Mutating an antibody Fv against ribosomal protein L44e

The target was 50S ribosomal protein L44e from Nitrospinota, or possibly one domain of it. Its site consisted mostly of loops, where lysines and arginines lay among nonpolar side chains.

The target sequence was: MLEIQCTQCKAFIARYRGSGELVWLYLDRVIKPASLAKLKSVPSKTDLPILICHECGRRLGTPAVREGGRLAYRMSKGSFKRKGVVKAMATRPHTSWK

The binder was an antibody Fv, whose heavy-chain and light-chain variable domains began as: VH: DVQLQESGPGLVKPSQSLSLTCSVTGYSIKKIREANWIRQFPGNKLEWMGYISNVDFRFYNPSLKNRVSITRDTSKNQFFLKLNSVTAEDTARYYCTRLEDDLWYWGQGTLVTVSA VL: DIVMTQSQKFMSTSVGDRVSITCKASQNVDDFLAWYQQKPGQSPKLLIYSASNRFTGVPDRFTGSGSGTDFTLTINNMKSEDLADYFCQQYNVAPYTFGAGTKLELK

Backbone model:
Amino acid sequence: MLEIQCTQCKAFIARYRGSGELVWLYLDRVIKPASLAKLKSVPSKTDLPILICHECGRRLGTPAVREGGRLAYRMSKGSFKRKGVVKAMATRPHTSWK
Amino acid sequence: DVQLQESGPGLVKPSQSLSLTCSVTGYSIKKIREANWIRQFPGNKLEWMGYISNVDFRFYNPSLKNRVSITRDTSKNQFFLKLNSVTAEDTARYYCTRLEDDLWYWGQGTLVTVSA
Amino acid sequence: DIVMTQSQKFMSTSVGDRVSITCKASQNVDDFLAWYQQKPGQSPKLLIYSASNRFTGVPDRFTGSGSGTDFTLTINNMKSEDLADYFCQQYNVAPYTFGAGTKLELK
Repeated sequence: MLEIQCTQCKAFIARYRGSGELVWLYLDRVIKPASLAKLKSVPSKTDLPILICHECGRRLGTPAVREGGRLAYRMSKGSFKRKGVVKAMATRPHTSWK
Repeated sequence: DVQLQESGPGLVKPSQSLSLTCSVTGYSIKKIREANWIRQFPGNKLEWMGYISNVDFRFYNPSLKNRVSITRDTSKNQFFLKLNSVTAEDTARYYCTRLEDDLWYWGQGTLVTVSA
Repeated sequence: DIVMTQSQKFMSTSVGDRVSITCKASQNVDDFLAWYQQKPGQSPKLLIYSASNRFTGVPDRFTGSGSGTDFTLTINNMKSEDLADYFCQQYNVAPYTFGAGTKLELK
């Protein structure tokens, strides 16, 4: 689970189910905000806006289509930071798990 | 084949609102990712005023906050500028533009004079 | 706001010269940089987008270069029809901002 933050102004961009360098941000993996997550269902990439930071207007990513018709953004390198999130399902040290 | 054409009153009195229309032909404004207004002052200084996106998201120049509104009407294939509380310093040539895939397309511009 | 600085307001040149016009951004704008030509009574005309790509119909004597903060428009073999104002514009971060312009003049 990742939180994505704008490097220009540090505003929250998205909560995302994924890992790695995030060259591609797949819309079907966006958890928040709902306004971004809902875009997974538009008919084509021409219906997608440019991905921007809503606070400062920094350009973050451009619309793309990946294998199987998955809608995504090609993320601009250096425009965002990824932060690991303490997962809602992650538990306190669970010394008795097995 | 895609054209942007500005229209509206060329003369506006101080303290009133300036209203302009951009009529787009050859391309659906539903697909315009950034439909912008840009103005050029006497002396050639250029100022970006803001845009409306293909999902009706609006981003305005903070220098104009509370005075500027950008809207669109997809049934008429038009988008609009409203600038409130104008002064002589708002006298400029106003352009509508679209930004698509890093390409900037400009209208021919319309002169608006703010004078008593 | 990102300030775009064109340090030369005027440049004197002659037909056939190589001319370089500079533009410096106060912060990184990646390659989201456009160059425009404007003649009296006309709208700005796009020359270069994405810092280095010529727009359709722009002669190959126009070359854009640079990235990040330092950008250059170069005109090789300057022609009389190239006498105009030239503006840079960043569109990486809103508000999008323009340089103050550089006017090319005959010497």

Residues are numbered sequentially along each chain, not by an antibody scheme. Every structure and every effect on binding described here was predicted by computation, and none was measured. Each candidate was made from the best design so far, called the parent sequence, and compared with it.

In the starting model, the heavy-chain loops lay along target Lys45 to Gly57, while the light-chain loops gathered around target Gln8, Cys56, Arg58 and Arg59.

The first candidate changed light-chain asparagine 92 to aspartate and ranked far lower. Asn92, in CDR-L3, had shared a backbone-to-backbone hydrogen bond with target Arg59. An acid might seem suited to a place beside two target arginines, but the complex could no longer be modelled reliably, and the cause remained unclear.

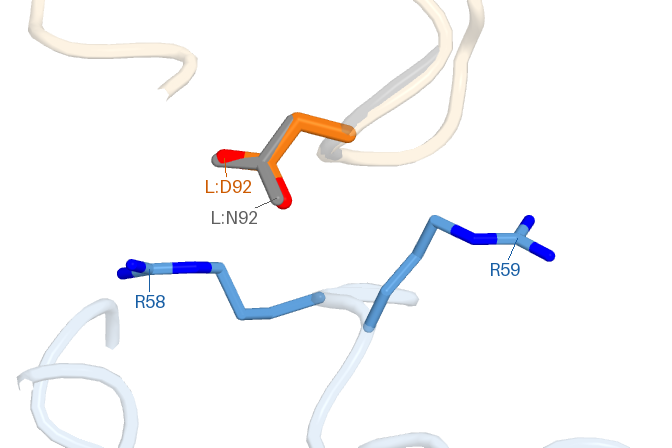
Light-chain asparagine 92 to aspartate is overlaid on the parent pose near target Arg58 and Arg59, with the old side chain gray, the new one orange and target residues blue. Throughout, dashed lines are the polar contacts of just the one model drawn; the text follows the consensus of the predictions, so the two can differ.

Mutating light-chain asparagine 92 to glutamate made computed binding go down sharply. Glutamate holds the same charge as aspartate on a longer side chain, and it too gave no dependable pose. Either acid could in principle have kept the backbone bond to target Arg59, so that contact did not explain the losses.

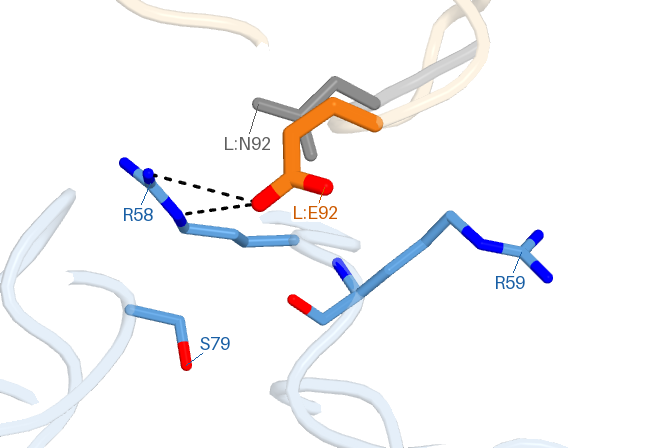
Light-chain asparagine 92 to glutamate is shown with target Arg58, Arg59 and Ser79.

The next candidate combined heavy-chain tyrosine 51 to aspartate, heavy-chain phenylalanine 57 to glycine and light-chain asparagine 92 to tyrosine. It was a much poorer predicted binder. In the parent's CDR-H2, Phe57 had rested against target Ile52 and His54, and Tyr51 had grazed Ile52. Removing both rings plausibly stripped away nonpolar contact, but the new placement was uncertain, and their effect could not be separated from that of the light-chain mutation.

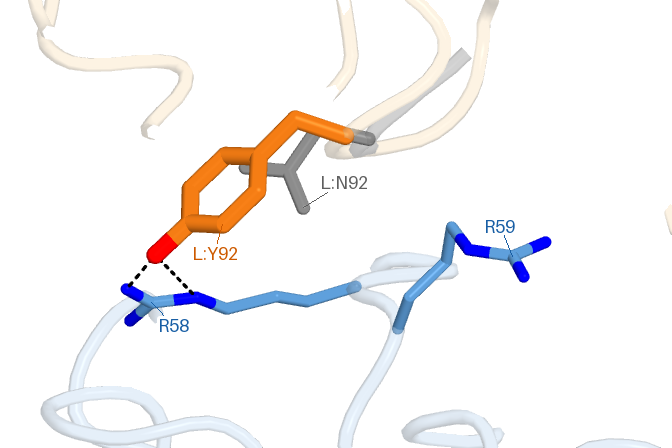
Light-chain asparagine 92 to tyrosine appears beside target Arg58 and Arg59.

Three light-chain mutations came together: aspartate 30 to asparagine, phenylalanine 32 to tyrosine and valine 93 to lysine. This candidate was predicted to bind more tightly and became the parent sequence. In CDR-L1, position 30 gave up a salt bridge with target Arg58 and now only brushed Arg58 and Lys77. Tyr32 kept the ring contact with target Arg59 and added a hydrogen bond to target Ser76, as its hydroxyl allowed.

In CDR-L3, Lys93 lay against target Gln8 and Arg58, as valine had, and also reached Cys56, while light-chain Ala94 settled against target Gly57. Lysine's long hydrocarbon stem can provide such contact even near another positive charge. The added contacts may have outweighed the lost salt bridge, although no single mutation could be credited.

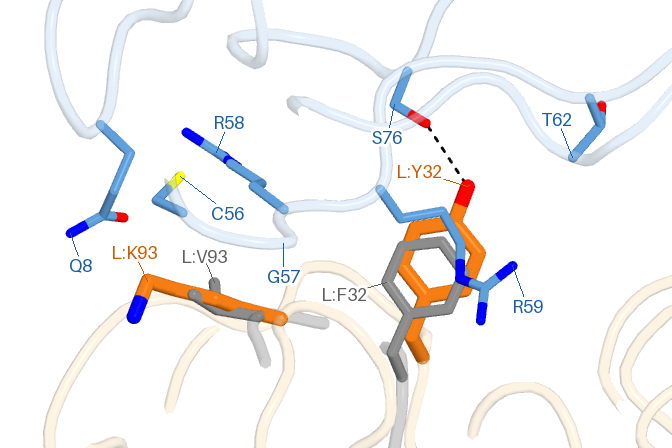
Light-chain valine 93 to lysine and phenylalanine 32 to tyrosine are shown with target residues including Gln8, Cys56, Arg58, Arg59 and Ser76.

Changing light-chain lysine 93 to glutamate gave a candidate that was inferior by the score. Glu93 formed a salt bridge with target Arg58 but no longer touched Gln8 or Cys56. The hydrogen bond from light-chain Gln27 to target Gln8 also disappeared, as did the contact of light-chain Ala94 with target Gly57. Pairing the charges apparently did not repay the loss of fit around them, and Lys93 stayed.

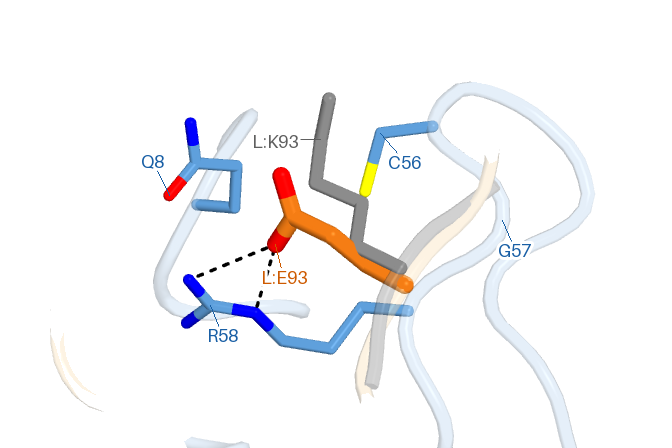
Light-chain lysine 93 to glutamate is drawn with target Gln8, Cys56, Gly57 and Arg58.

With heavy-chain arginine 33 to glutamine, light-chain valine 29 to isoleucine and light-chain tyrosine 32 to phenylalanine, computed binding went down steeply. Arg33, in CDR-H1, had hydrogen-bonded to the backbone of target Lys45 and Leu48 and lain across Pro49, Ile50 and Pro63. The shorter glutamine touched only Ile50. Light-chain Phe32 still met target Arg59 and Ser76 but lacked the hydrogen bond to the serine, and light-chain Ala94 lost its packing against target Gly57. Position 29 made no lasting target contact in either form. The blame could not be divided among the three mutations.

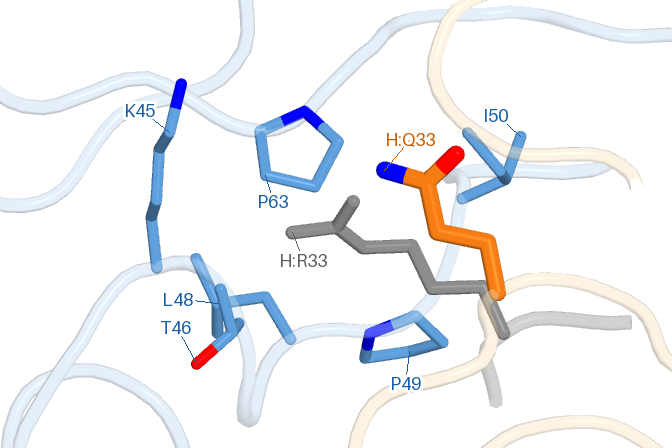
Heavy-chain arginine 33 to glutamine is shown among target Lys45, Thr46, Leu48, Pro49, Ile50 and Pro63.

A candidate with the heavy-chain mutations arginine 33 to alanine, valine 55 to serine and phenylalanine 57 to tyrosine ranked far lower. Ala33 retained only target Ile50, Ser55 scarcely reached the target Pro49 that valine had covered, and Tyr57 had no stable partner. Heavy-chain Lys31, Asn54 and Phe59 lost contacts as well. New interactions, including a salt bridge between heavy-chain Asp101 and target Lys45, evidently did not offset the loosening of CDR-H1 and CDR-H2.

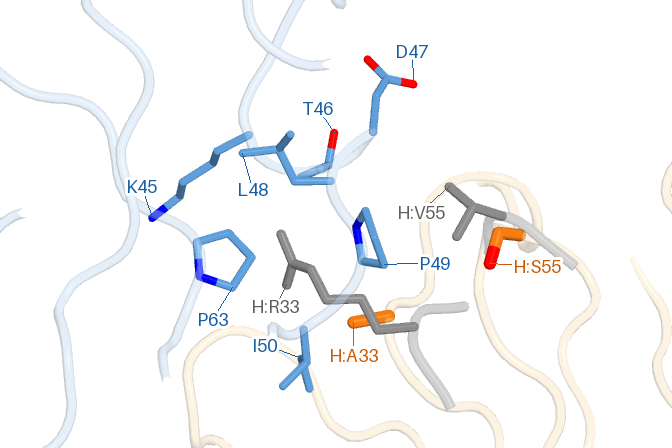
Heavy-chain arginine 33 to alanine and valine 55 to serine appear with target Lys45 through Ile50 and Pro63.

After the mutation of light-chain tyrosine 96 to arginine, the Fv was predicted to bind much more weakly. Tyr96, in CDR-L3, had hydrogen-bonded to target Arg59, whereas Arg96 made no persistent contact. The mutation removed an aromatic ring and put a positive charge near the target arginine, and either change could have been costly.

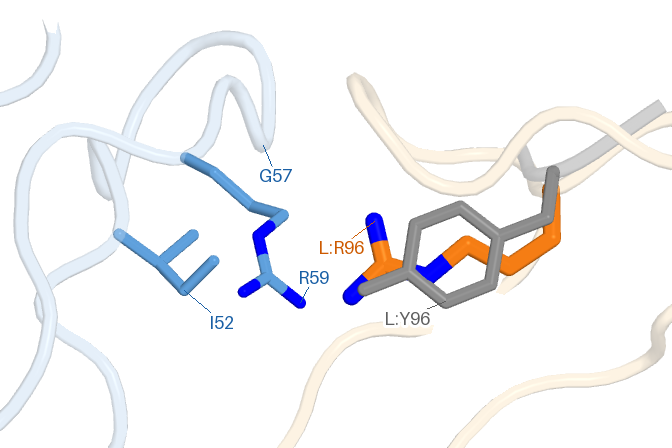
Light-chain tyrosine 96 to arginine is shown with target Ile52, Gly57 and Arg59.

After the mutation of light-chain tyrosine 96 to tryptophan, computed binding went up. The hydrogen bond to target Arg59 was gone, but the larger ring lay against both Ile52 and Arg59. Nearby, light-chain Asn30 gained a hydrogen bond to the backbone of target Lys77, and light-chain Asn92 gained packing and a hydrogen bond with target Arg58. Together with the arginine result, this suggested that a broad aromatic surface suited position 96. Trp96 joined the parent sequence.

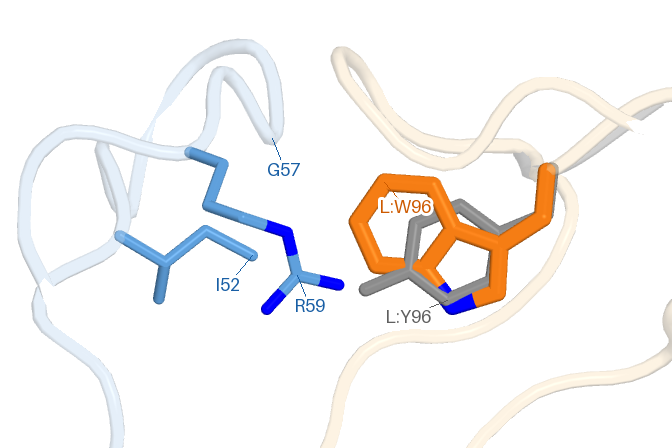
Light-chain tyrosine 96 to tryptophan is shown with target Ile52, Gly57 and Arg59.

Pairing heavy-chain phenylalanine 57 to tyrosine with light-chain tyrosine 32 to asparagine produced a far poorer predicted binder. The parent's rings had engaged separate parts of the target, Phe57 at Ile52 and His54, and Tyr32 at Arg59 and Ser76. Both patches may have been disturbed, but no trustworthy model of the complex emerged to show it.

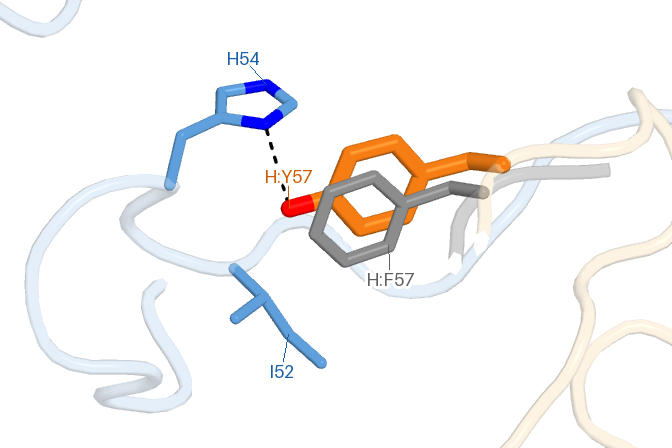
Heavy-chain phenylalanine 57 to tyrosine, from the paired mutations, appears beside target Ile52 and His54.

On its own, heavy-chain phenylalanine 57 to tyrosine ranked lower. The ring still met target His54 but had lost Ile52, perhaps because accommodating the hydroxyl shifted it. The decline was smaller than that of the pair, which implied that replacing light-chain Tyr32 with asparagine had added a cost.

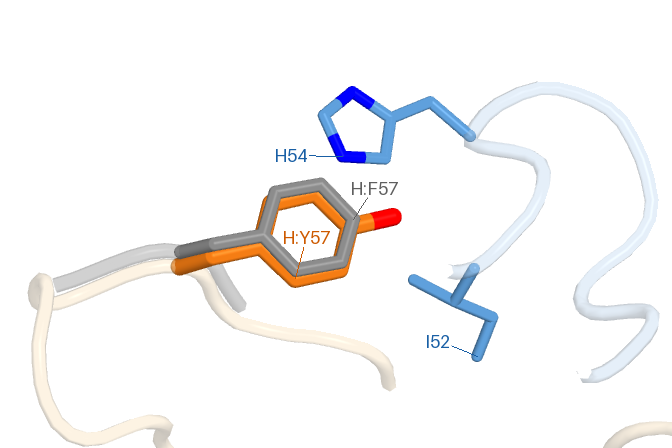
The single mutation of heavy-chain phenylalanine 57 to tyrosine is drawn with target Ile52 and His54.

Light-chain asparagine 92 to aspartate, now made in the parent sequence containing Trp96, was inferior by the score. Asp92 preserved the backbone bond to target Arg59 but lost both the hydrogen bond and the packing with target Arg58, and formed no salt bridge in exchange. Light-chain Gln27 and Asn30 also lost their hydrogen bonds to the target. The neutral amide, which can donate as well as accept hydrogen bonds, seemed to fit here better than an acid.

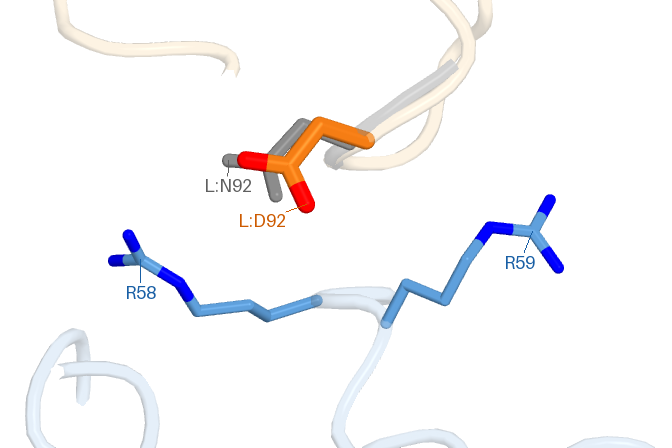
Light-chain asparagine 92 to aspartate is shown beside target Arg58 and Arg59.

The candidate carrying heavy-chain phenylalanine 57 to isoleucine was predicted to bind more weakly. Ile57 held on to neither target Ile52 nor His54. Heavy-chain Phe59 picked up His54 but let go of target Cys56, and heavy-chain Arg33 lost target Pro49. Nonpolar character alone was apparently insufficient, since the branched side chain lacked the reach and flat face of phenylalanine.

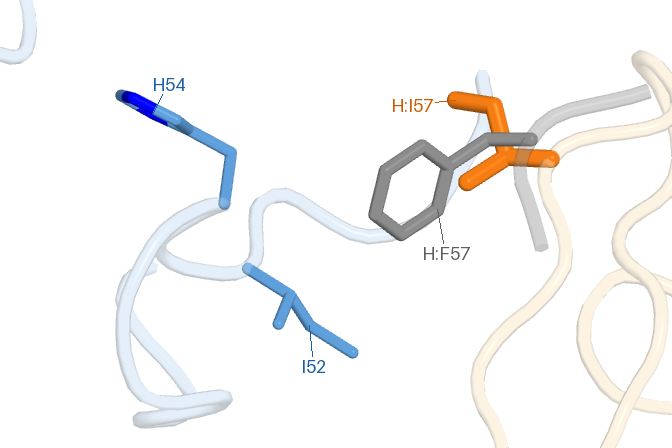
Heavy-chain phenylalanine 57 to isoleucine appears with target Ile52 and His54.

The adjacent heavy-chain mutations arginine 33 to glutamine and glutamate 34 to glutamine gave a better predicted binder, and both were carried forward. Each glutamine touched only target Ile50. Arg33's hydrogen bonds to the target backbone were lost, as was Glu34's salt bridge with target Arg59. Heavy-chain Tyr51 and Phe57 left target Ile52, and heavy-chain Lys31 lost its hydrogen bond to target Thr46.

In return, Lys31 lay against target Asp47, and in CDR-H3, Leu99 met target Ile50 and Asp101 formed a salt bridge with target Lys45. Replacing two opposite charges together preserved the loop's net charge and may have allowed this rearrangement, whereas the earlier candidates lacking Arg33 had kept Glu34. Those had carried other mutations too, however, and the contacts alone did not fully explain the gain.

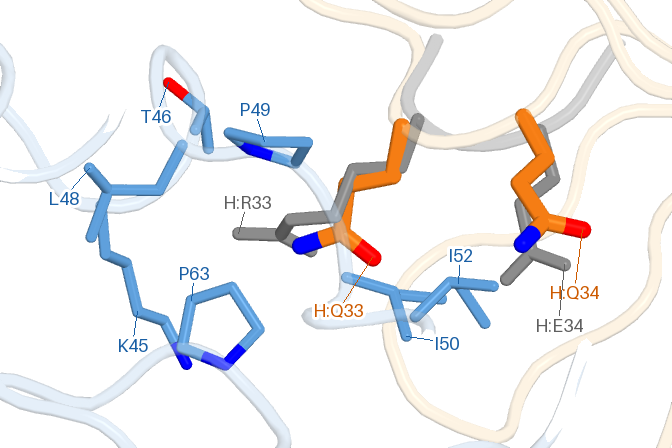
Heavy-chain arginine 33 to glutamine and glutamate 34 to glutamine are shown with target residues including Lys45, Leu48, Pro49, Ile50 and Ile52.

Heavy-chain asparagine 54 to phenylalanine, together with heavy-chain aspartate 102 to asparagine, ranked far lower. Asn54, in CDR-H2, had hydrogen-bonded to the backbone of target Thr46 and Leu48 while touching Pro49. Asp102, in CDR-H3, had formed a salt bridge with target Arg59. A phenyl ring cannot make those hydrogen bonds, and an amide cannot form a salt bridge, so either mutation might have been responsible. The candidate could not be placed on the target with confidence.

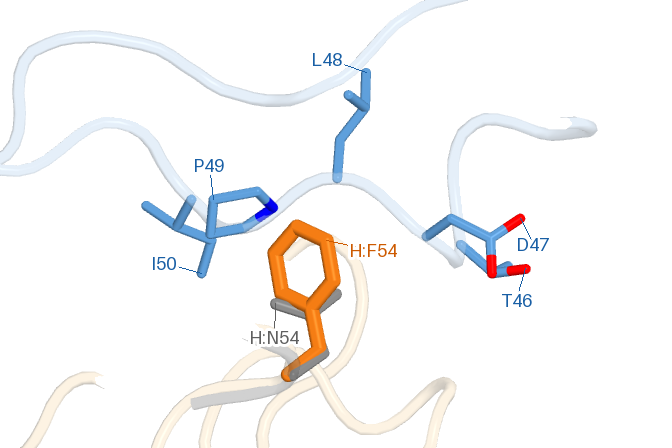
Heavy-chain asparagine 54 to phenylalanine is overlaid on the parent pose beside target Thr46 through Ile50.

Another candidate joined heavy-chain valine 55 to tyrosine, heavy-chain phenylalanine 57 to glutamine and light-chain tyrosine 32 to valine. It was far inferior by the score. Tyr55 kept target Pro49, reached Leu39 and hydrogen-bonded to the backbone of Asp47. However, Gln57 lost target His54, and Val32 kept target Arg59 but lost Ser76. Heavy-chain Lys31 and Asn54 also gave up contacts around target Thr46. These losses probably outweighed anything the new tyrosine offered, though its own effect was not isolated.

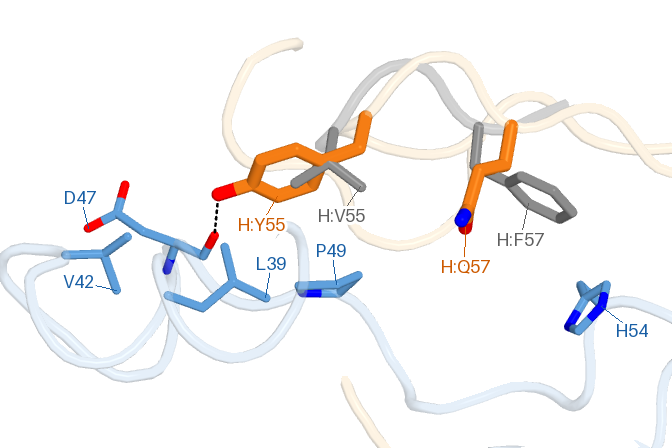
Heavy-chain valine 55 to tyrosine and phenylalanine 57 to glutamine are drawn with target Leu39, Val42, Asp47, Pro49 and His54.

The best design overall was the one carrying heavy-chain Gln33 and Gln34 with light-chain Asn30, Tyr32, Lys93 and Trp96. It ranked far higher than the starting Fv, and its interface was predicted with confidence. Its sequence was: VH: DVQLQESGPGLVKPSQSLSLTCSVTGYSIKKIQQANWIRQFPGNKLEWMGYISNVDFRFYNPSLKNRVSITRDTSKNQFFLKLNSVTAEDTARYYCTRLEDDLWYWGQGTLVTVSA VL: DIVMTQSQKFMSTSVGDRVSITCKASQNVNDYLAWYQQKPGQSPKLLIYSASNRFTGVPDRFTGSGSGTDFTLTINNMKSEDLADYFCQQYNKAPWTFGAGTKLELK

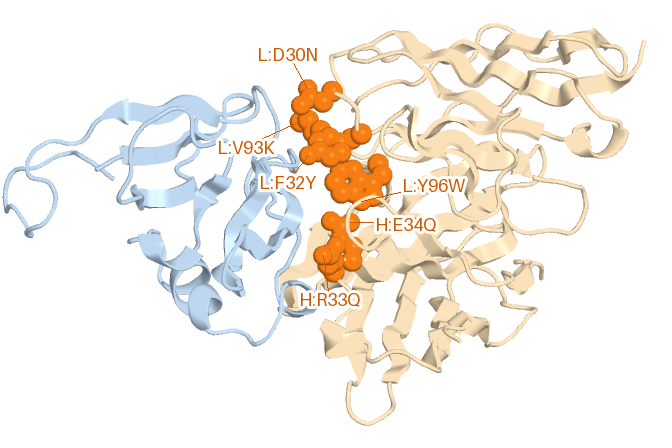
The whole final complex is shown with the target pale blue, the binder pale orange and the side chains that differ from the start as orange spheres.

Against this target, the predictions favored particular aromatic rings at three positions: light-chain Trp96 against target Ile52, light-chain Tyr32 against target Arg59 and Ser76, and heavy-chain Phe57 against target His54. Beside target Arg58, they favored a neutral amide at light-chain position 92 and lysine over glutamate at 93. The paired heavy-chain glutamines at 33 and 34 were preferred over the charged pair at target Ile50. The best model also retained heavy-chain Asn54 on the target backbone, along with salt bridges from heavy-chain Lys31, Asp101 and Asp102 to target Asp47, Lys45 and Arg59, respectively, although none of these was tested alone.

The predictions disfavored acids at light-chain positions 92 and 93, arginine at light-chain position 96, and even conservative replacements of heavy-chain Phe57. Although the site was rich in positive charge, they favored side chains that fitted closely and preserved neighboring contacts over added negative charge.